# Fitting a minibinder to a helical face of sulfite oxidase

A methionine, its flexible, nonpolar side chain extending from a helix, sat at the heart of this site on sulfite oxidase from Candidatus Kryptonia. Around it lay leucines, aromatic rings and charged residues. The starting design was an 85-residue minibinder that faced this surface with its second and third helices.

Target sequence, possibly a single domain of the enzyme: MPFFIVQHRHESNNCPAKNPELGQMLLKHLASAKDYKIEIKSEGVVDGSHRLFLFVESESRENVENFMKPFSQFGEVEILSASLCESVVERGGC

Starting binder: NHHEKLLTPKEALKKVKKLKKKILKLAKRILKRSSSPSKKEIAKDAVKVQKRLAKRVKKGKESKEIVNLIIKIMMFLMMMLEGMQ

Modelled complex:
């Protein structure tokens, strides 16, 4: 299954965590990943830098784009096609 | 230098009214048509959150910057519900 590394960077004046209503809805959106046919393997926010990272599996990039579309209101979203280290070793190349 | 343009109070109220209507319409469809308990919960919460946010804008006591942030939050709610359809 295709693997993606997703970064979202919000502007400091648009910090979602400072608004409790948005923070709760953001957590619920992340929990709804299966409804977008996405499996989130891991996620986290880099302390002090307003960057969210997601490590996700999905059949298509389009599903990841649709899942991340709401986040574009607060800043940039970057979606990178990627491989697990295990997969890179098995095929013998990046 | 292109900078994000803040809406005037009149423009912001108009935008909030449009977003409220759209969020309510989308949430109503999800609550009527979805068999997913998690989608229904999200729809209910989006209605509660947008109601509080729209009320804050209507009171007219929030700064221009906070009003424009509220509009971004309401856009997030709308797009989240759109993606669930």
């Amino acid at each position: 299954m295709p693997f993606f590394i997703v970064q979202h960077r919000h502007e400091s004046n648009n910090c979602p965590a400072k608004n409790p209503e948005l923070g709760q809805m953001l957590l619920k959106h992340l929990a709804s990943a299966k409804d977008y046919k996405i499996e989130i393997k891991s996620e986290g926010v880099v302390d002090g830098s307003h960057r969210l990272f997601l490590f996700v599996e999905s059949e298509s990039r389009e599903n990841v784009e649709n899942f991340m579309k709401p986040f574009s209101q607060f800043g940039e979203v970057e979606i990178l096609s990627a491989s697990l280290c295990e997969s890179v070793v098995e095929r013998g190349g990046c | 230098n292109h900078h994000e343009k803040l809406l005037t109070p009149k423009e912001a109220l108009k935008k909030v009214k449009k977003l409220k209507k759209k969020i309510l319409k989308l949430a109503k469809r999800i609550l009527k048509r979805s068999s997913s308990p998690s989608k229904k919960e999200i729809a209910k919460d989006a209605v509660k959150v947008q109601k509080r946010l729209a009320k804050r804008v209507k009171k007219g006591k929030e700064s221009k910057e906070i009003v424009n942030l509220i509009i971004k939050i309401m856009m997030f709610l709308m797009m989240m519900l759109e993606g669930m359809q």

All structures here were predicted, and every verdict on binding was computed from them, not measured.

Initially, the binder's helix 2 supplied the salt bridges: Glu41 and Asp45 to the target's Lys28, and Arg52 to the target's Glu21. Helix 3 laid Ile73, Phe76, Leu77 and Met80 across a nonpolar target patch comprising that methionine, Met25, along with Leu22, Leu26, Pro70 and Phe74. A script made each candidate by applying several changes to the baseline, the best design up to that point, so no outcome could be assigned to one change alone.

## Glu41Asp, Ala46Leu and Arg52Phe

With Glu41Asp, Ala46Leu and Arg52Phe built in, the binder was predicted to be a far looser partner. It could not be placed reliably, leaving only the old contacts as clues. Phenylalanine lacked the charge that had paired Arg52 with the target's Glu21, and aspartate offered less reach toward the target's Lys28. The starting design remained the baseline.

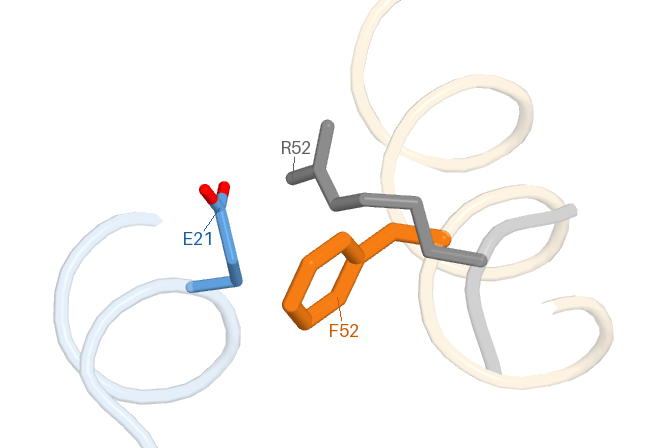
Arg52Phe beside the target's Glu21, with the old side chain gray, the new one orange and the target blue. These views use one predicted model apiece and draw its polar contacts as dashes; the description keeps to bonds found in a majority of the models.

## Asp45Ser, Leu53Thr and Leu77Tyr

In the modelled complex, Asp45Ser, Leu53Thr and Leu77Tyr sharply reduced affinity, and no dependable arrangement emerged. Serine removed a negative charge facing the target's Lys28. Tyrosine put a large, polar-tipped ring where Leu77 had rested against the target's Met25, possibly crowding it.

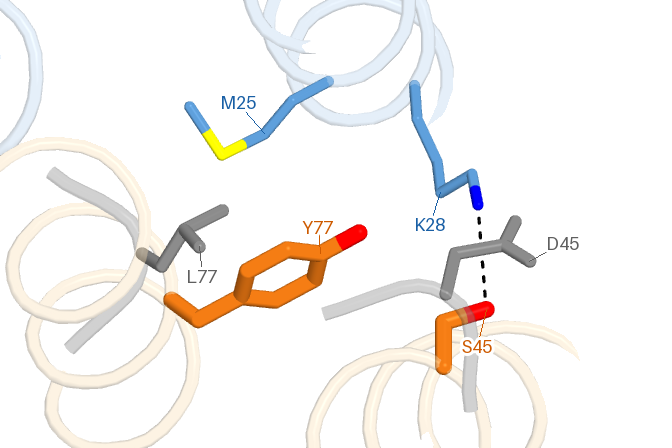
Asp45Ser and Leu77Tyr with the target's Met25 and Lys28.

## Lys39Ser, Ala46Glu and Met75Gln

Lys39Ser, Ala46Glu and Met75Gln gave a much worse predicted binder, whose position was uncertain. Lys39 and Met75 had contacted the target's Asp35 and Gln73, respectively. Ala46 had just grazed the target's Met25, and a glutamate there may have been costly, since charged groups resist giving up water beside nonpolar surfaces.

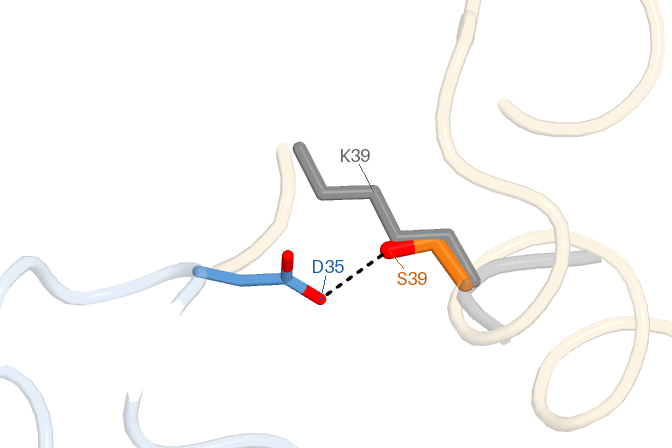
Lys39Ser with the target's Asp35.

## Ser36Asn, Arg52Asn and Leu53Phe

Given Ser36Asn, Arg52Asn and Leu53Phe, the binder was expected to hold the target far more loosely. No trustworthy placement resulted. Ser36 and Leu53 had made only marginal contact, whereas Arg52 had formed a salt bridge to the target's Glu21 that neutral asparagine could not reproduce.

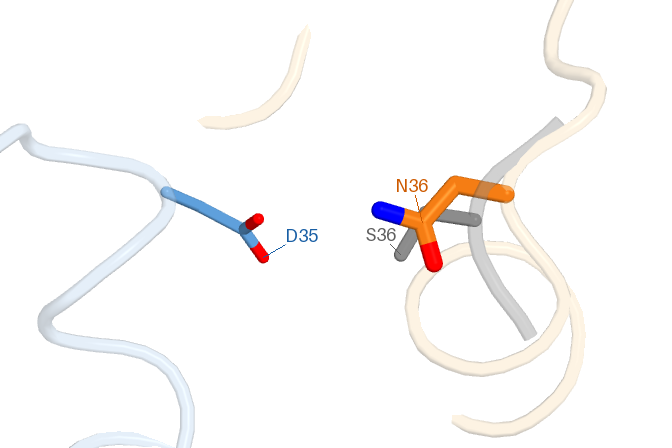
Ser36Asn with the target's Asp35.

## Arg52Lys, Met75Ala and Met79Leu

For the complex, Arg52Lys, Met75Ala and Met79Leu enhanced predicted affinity, and this candidate became the baseline. Lys52 kept the bridge to the target's Glu21. On helix 3, Ala75 still met the target's Gln73, and Leu79 still lay against the target's Lys69, Pro70 and Gln73. These unchanged partners did not explain the gain, although replacing flexible methionines may have lowered the cost of ordering side chains.

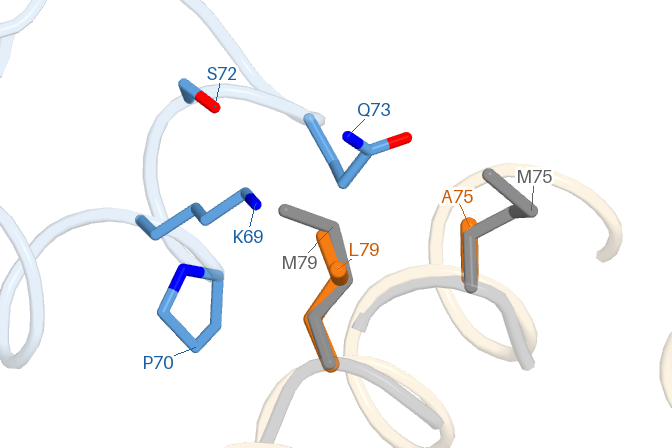
Met79Leu and Met75Ala with the target's Lys69, Pro70, Ser72 and Gln73.

## Arg56Ala, Lys72Leu and Leu79Arg

Arg56Ala, Lys72Leu and Leu79Arg made a far worse binder in the prediction. Arg79 brought positive charge near the target's Lys69, suggesting repulsion. Leu72 stayed against the target's Phe74 but gave up lysine's hydrogen bond to the target's Asn14, while the binder's Ile73 lost touch with that same phenylalanine.

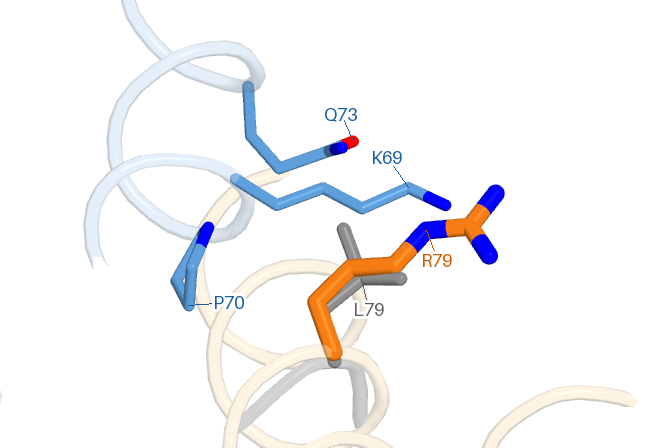
Leu79Arg with the target's Lys69, Pro70 and Gln73.

## His2Asn, Lys39Ala and Leu69Phe

Once His2Asn, Lys39Ala and Leu69Phe were introduced, the target was predicted to find the binder a tighter partner. On helix 3, Leu69 had contacted the target's Asn14 and Phe74; Phe69 instead met the target's Asn19 and Leu22, where its broad ring plausibly covered nonpolar surface well. Ala39 only brushed the target, and position 2 had no lasting contact before or after. All three changes entered the baseline.

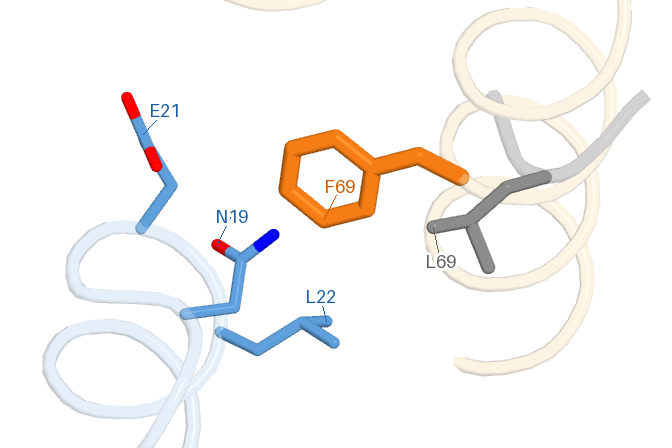
Leu69Phe with the target's Asn19, Glu21 and Leu22, the old binder superimposed on the new pose.

## Ser36Leu, Phe69Lys and Leu79Tyr

The Ser36Leu, Phe69Lys and Leu79Tyr variant lowered computed affinity. The binder's new Lys69 traded the ring's packing for a hydrogen bond to the backbone of the target's Asn13, probably a poor exchange. Tyr79 retained leucine's partners, and Leu36 settled against the target's Asp35.

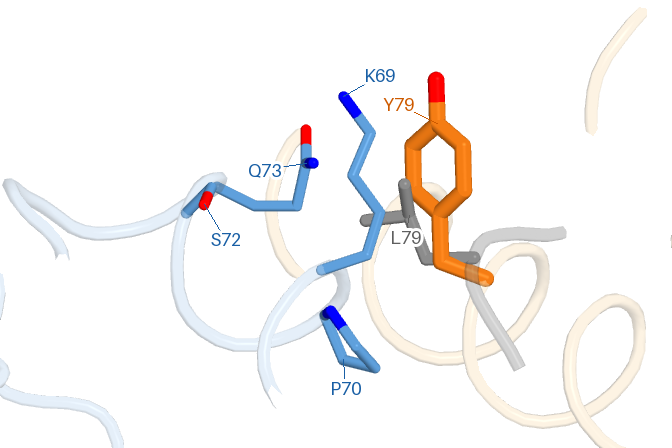
Leu79Tyr with the target's Lys69, Pro70, Ser72 and Gln73.

## Phe69Ile, Phe76Val and Met80Glu

Phe69Ile, Phe76Val and Met80Glu yielded a much poorer predicted binder. Ile69 missed the target's Leu22, and Val76 kept only the target's Met25 from a broad set of neighbours. Glu80 formed hydrogen bonds to the target's His29 and Tyr36, but these may not have repaid the cost of bringing a charge to the nonpolar patch.

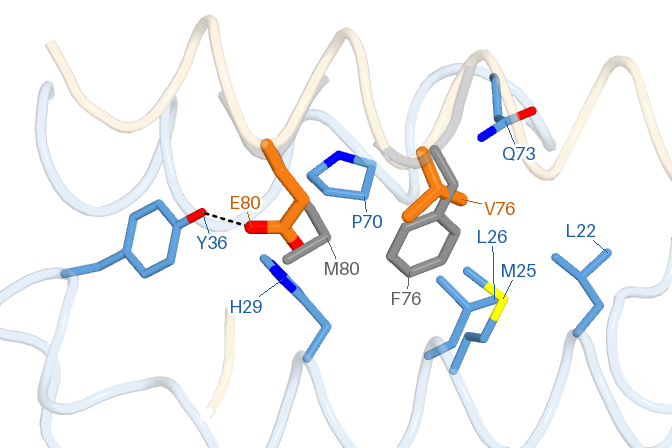
Phe76Val and Met80Glu with target residues including Met25, His29 and Tyr36.

## Ser34Asn, Phe69Tyr and Glu82Tyr

Carrying Ser34Asn, Phe69Tyr and Glu82Tyr, the binder was modelled as a looser partner. In the loop, Asn34 lost serine's hydrogen bond to the target's Asp35. Tyr69, only a hydroxyl larger than phenylalanine, left the target's Leu22 for its Asn14 and Phe74, suggesting that an aromatic ring alone did not secure the same fit. Tyr82 found no consistent partner.

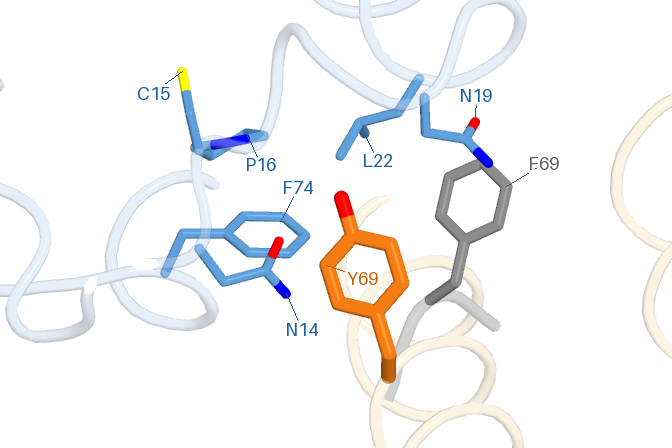
Phe69Tyr with target residues including Asn14, Asn19, Leu22 and Phe74, the old binder overlaid on the new pose.

## Lys72Arg, Ile73Leu and Gly83Arg

Together, Lys72Arg, Ile73Leu and Gly83Arg greatly reduced predicted affinity. Yet Arg72 and Arg83 gained hydrogen bonds to the target's Asn14 and Asn66, respectively, and Leu73 nestled against the target's Leu22 and Phe74. These added contacts along helix 3 left the decline unexplained.

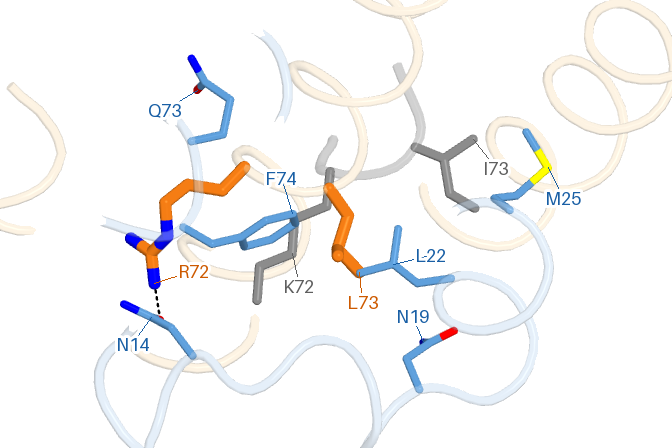
Lys72Arg and Ile73Leu with target residues including Asn14, Leu22, Met25 and Phe74.

## Ser36Asp, Ala39Glu and Glu41Asp

Ser36Asp, Ala39Glu and Glu41Asp produced a worse binder by computation. Asp36 and Glu39 both placed negative charge near the target's Asp35, making repulsion a likely cause. Asp41 preserved the bridge to the target's Lys28, but the binder's Met80 lost its backbone hydrogen bond to the target's Tyr36.

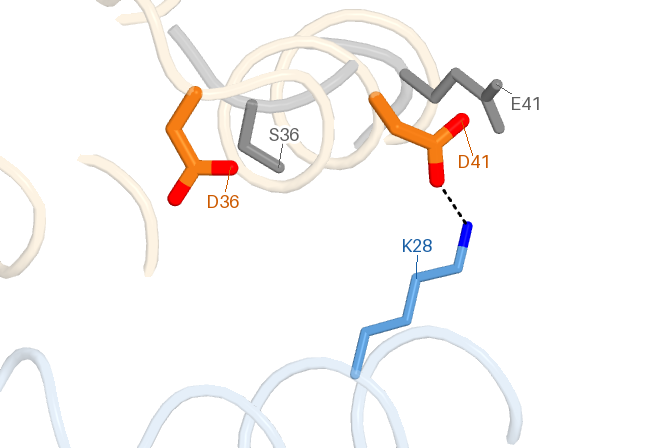
Ser36Asp and Glu41Asp with the target's Lys28, the old binder superimposed on the new pose.

## Val49Thr, Leu79His and Gly83Ser

With Val49Thr, Leu79His and Gly83Ser installed, a far looser partnership was predicted. Thr49 retained little of valine's contact with the target's Glu21. His79 and Ser83 added hydrogen bonds to the target's Gln73 and Tyr36, respectively. Such bonds compete with water and perhaps could not offset making positions 49 and 79 more polar.

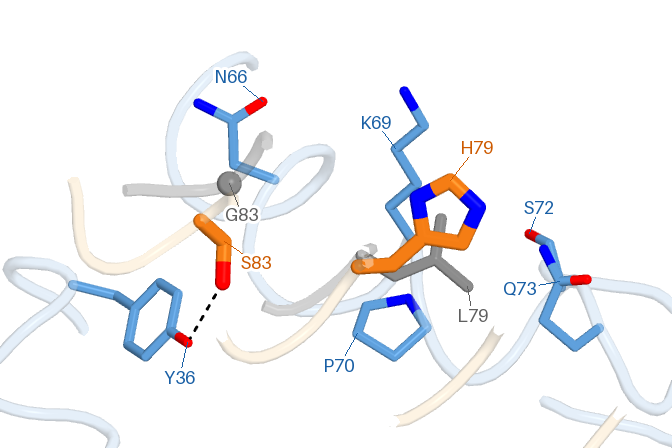
Leu79His and Gly83Ser with target residues including Tyr36, Lys69, Pro70 and Gln73.

## Ser36Ala, Phe69His and Glu82Leu

In the complex, Ser36Ala, Phe69His and Glu82Leu cut modelled affinity steeply. His69 sat against the target's Asn14 and Phe74 instead of its Asn19 and Leu22, consistent with a polar ring suiting that leucine less well. Positions 36 and 82 lost their already faint contacts.

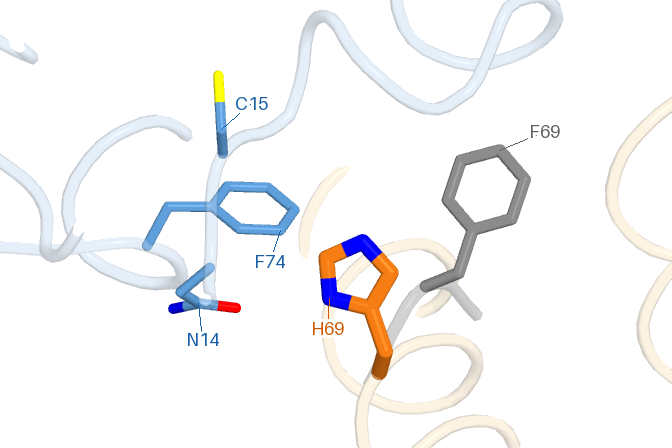
Phe69His with the target's Asn14, Cys15 and Phe74, the old binder overlaid on the new pose.

## Lys15Leu, Ala75Tyr and Phe76Ile

Lys15Leu, Ala75Tyr and Phe76Ile gave a better predicted binder, which became the baseline. The changed residues offered no obvious reason: Leu15 on helix 1 did not engage the target, Tyr75 only skimmed the target's Gln73, and Ile76 kept just the target's Met25, as valine had. Elsewhere, however, the binder's Ser38 gained hydrogen bonds to the target's backbone at Lys28 and Ser32. The combination may have let helix 2 seat more favorably.

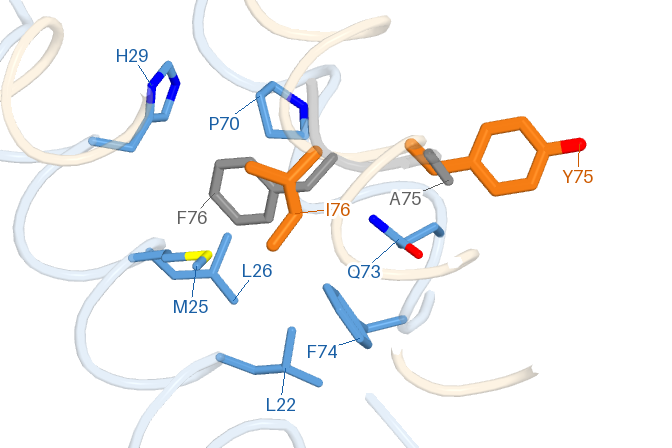
Phe76Ile and Ala75Tyr with target residues including Met25, Leu26, Pro70, Gln73 and Phe74.

## Phe69Ile, Leu79Ala and Met84Trp

After Phe69Ile, Leu79Ala and Met84Trp, the target was expected to find the binder a looser partner. Ile69 again missed the target's Leu22, and Ala79 offered less surface to the target's Lys69 and Pro70. Trp84 added a hydrogen bond to the target's Tyr36, but the binder's Ser38 lost its bonds to the target's backbone.

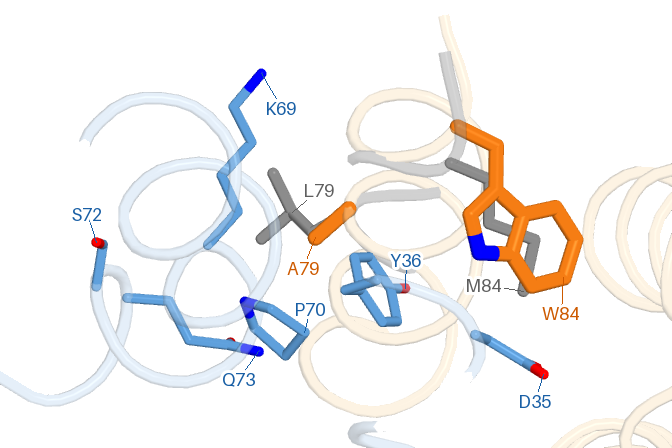
Leu79Ala and Met84Trp with target residues including Tyr36, Lys69 and Pro70.

## Ile42Trp, Ile73Tyr and Gly83Tyr

The Ile42Trp, Ile73Tyr and Gly83Tyr variant severely reduced computed affinity and had no reliable placement. Both isoleucines had touched the target's Met25, with Ile42 also fitting against the target's Lys28 and His29. Bulky rings probably overfilled this central space.

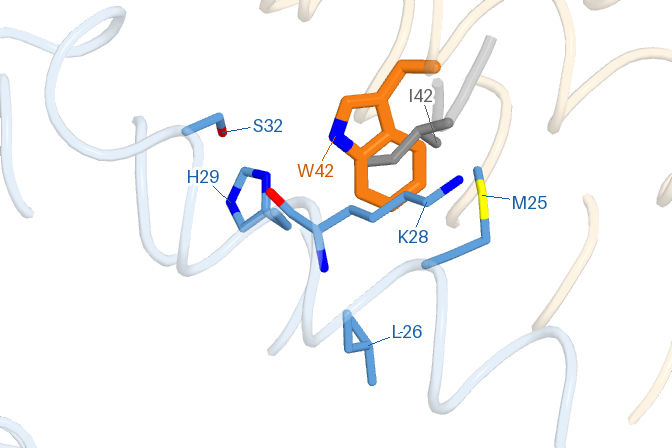
Ile42Trp with the target's Met25, Leu26, Lys28, His29 and Ser32.

## Ser36Thr, Ala39Lys and Met80Tyr

Ser36Thr, Ala39Lys and Met80Tyr made a far worse predicted binder, with its orientation unresolved. Earlier baselines had accommodated Lys39, which cast more suspicion on the other changes. Rigid tyrosine may have fitted badly where Met80's backbone had bonded to the target's Tyr36, or threonine may have disturbed the loop beside the target's Ser32.

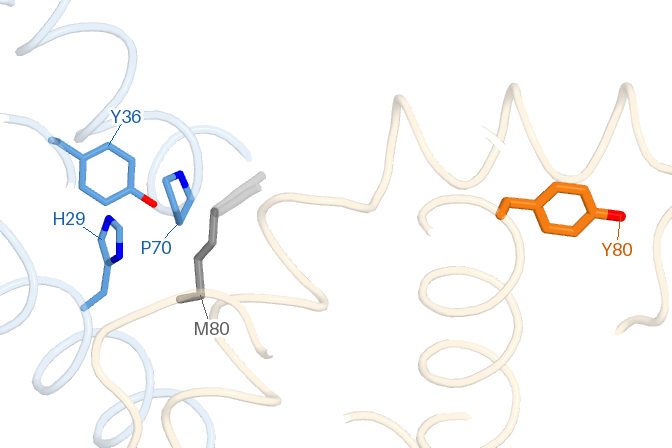
Met80Tyr with the target's His29, Tyr36 and Pro70, the variant superimposed on the earlier design's pose.

## Asp45Asn, Phe69Ile and Glu82Arg

With Asp45Asn, Phe69Ile and Glu82Arg in place, the binder was predicted to grip more loosely. Asn45, similar in shape to aspartate but neutral, lost the salt bridge to the target's Lys28. Reversing the charge at position 82 removed the bridge to the target's Lys69, and Ile69 once more fell short of the target's Leu22. Any of these losses could have contributed.

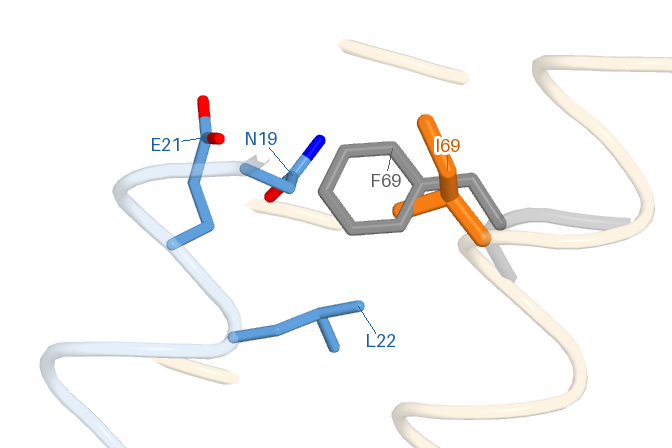
Phe69Ile with the target's Asn19, Glu21 and Leu22.

## What the target asked of a binder

The best design carried His2Asn, Lys15Leu, Lys39Ala, Arg52Lys, Leu69Phe, Met75Tyr (by way of alanine), Phe76Ile and Met79Leu. Its predicted binding was far better than the starting design's, and its interface was modelled with confidence.

Final binder: NNHEKLLTPKEALKLVKKLKKKILKLAKRILKRSSSPSAKEIAKDAVKVQKKLAKRVKKGKESKEIVNFIIKIMYILMLMLEGMQ

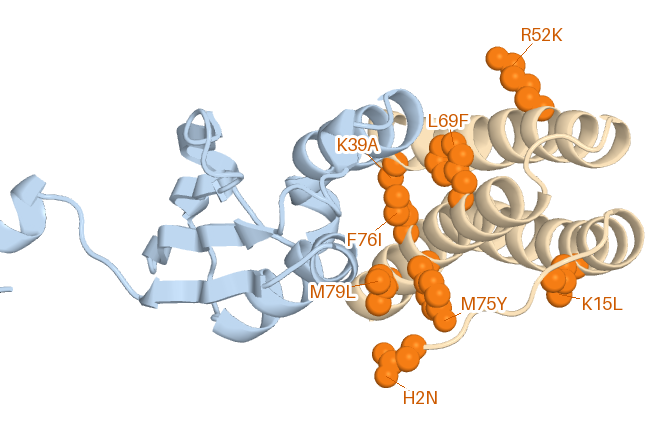
The final complex, with the target pale blue, the binder pale orange and side chains that differ from the start as orange spheres.

The predictions favored a nonpolar center of moderate bulk, with the binder's Ile42, Ile73 and Ile76 around the target's Met25. On either side, they favored Phe69 against the target's Asn19 and Leu22, and Leu79 against the target's Lys69 and Pro70. Every candidate that replaced either binder residue fared worse, though always with other changes present. The binder's Met80 backbone and Met84 side chain engaged the target's Tyr36.

Around that center, the favored design matched charges: Glu41 and Asp45 faced the target's Lys28, and Glu82 faced the target's Lys69. It also retained Val49 against the target's Glu21 and a positive residue at 52, although the latter's salt bridge was not among the final contacts. Small polar serines at binder positions 34, 36 and 38 met the target's helix from Lys28 to Asp35.

The predictions argued against combinations that put acids near the target's Asp35, arginine near its Lys69, or large rings at binder positions 42, 73, 77 and 80. Extra hydrogen bonds were no guarantee of improvement, particularly when nonpolar packing was given up alongside them.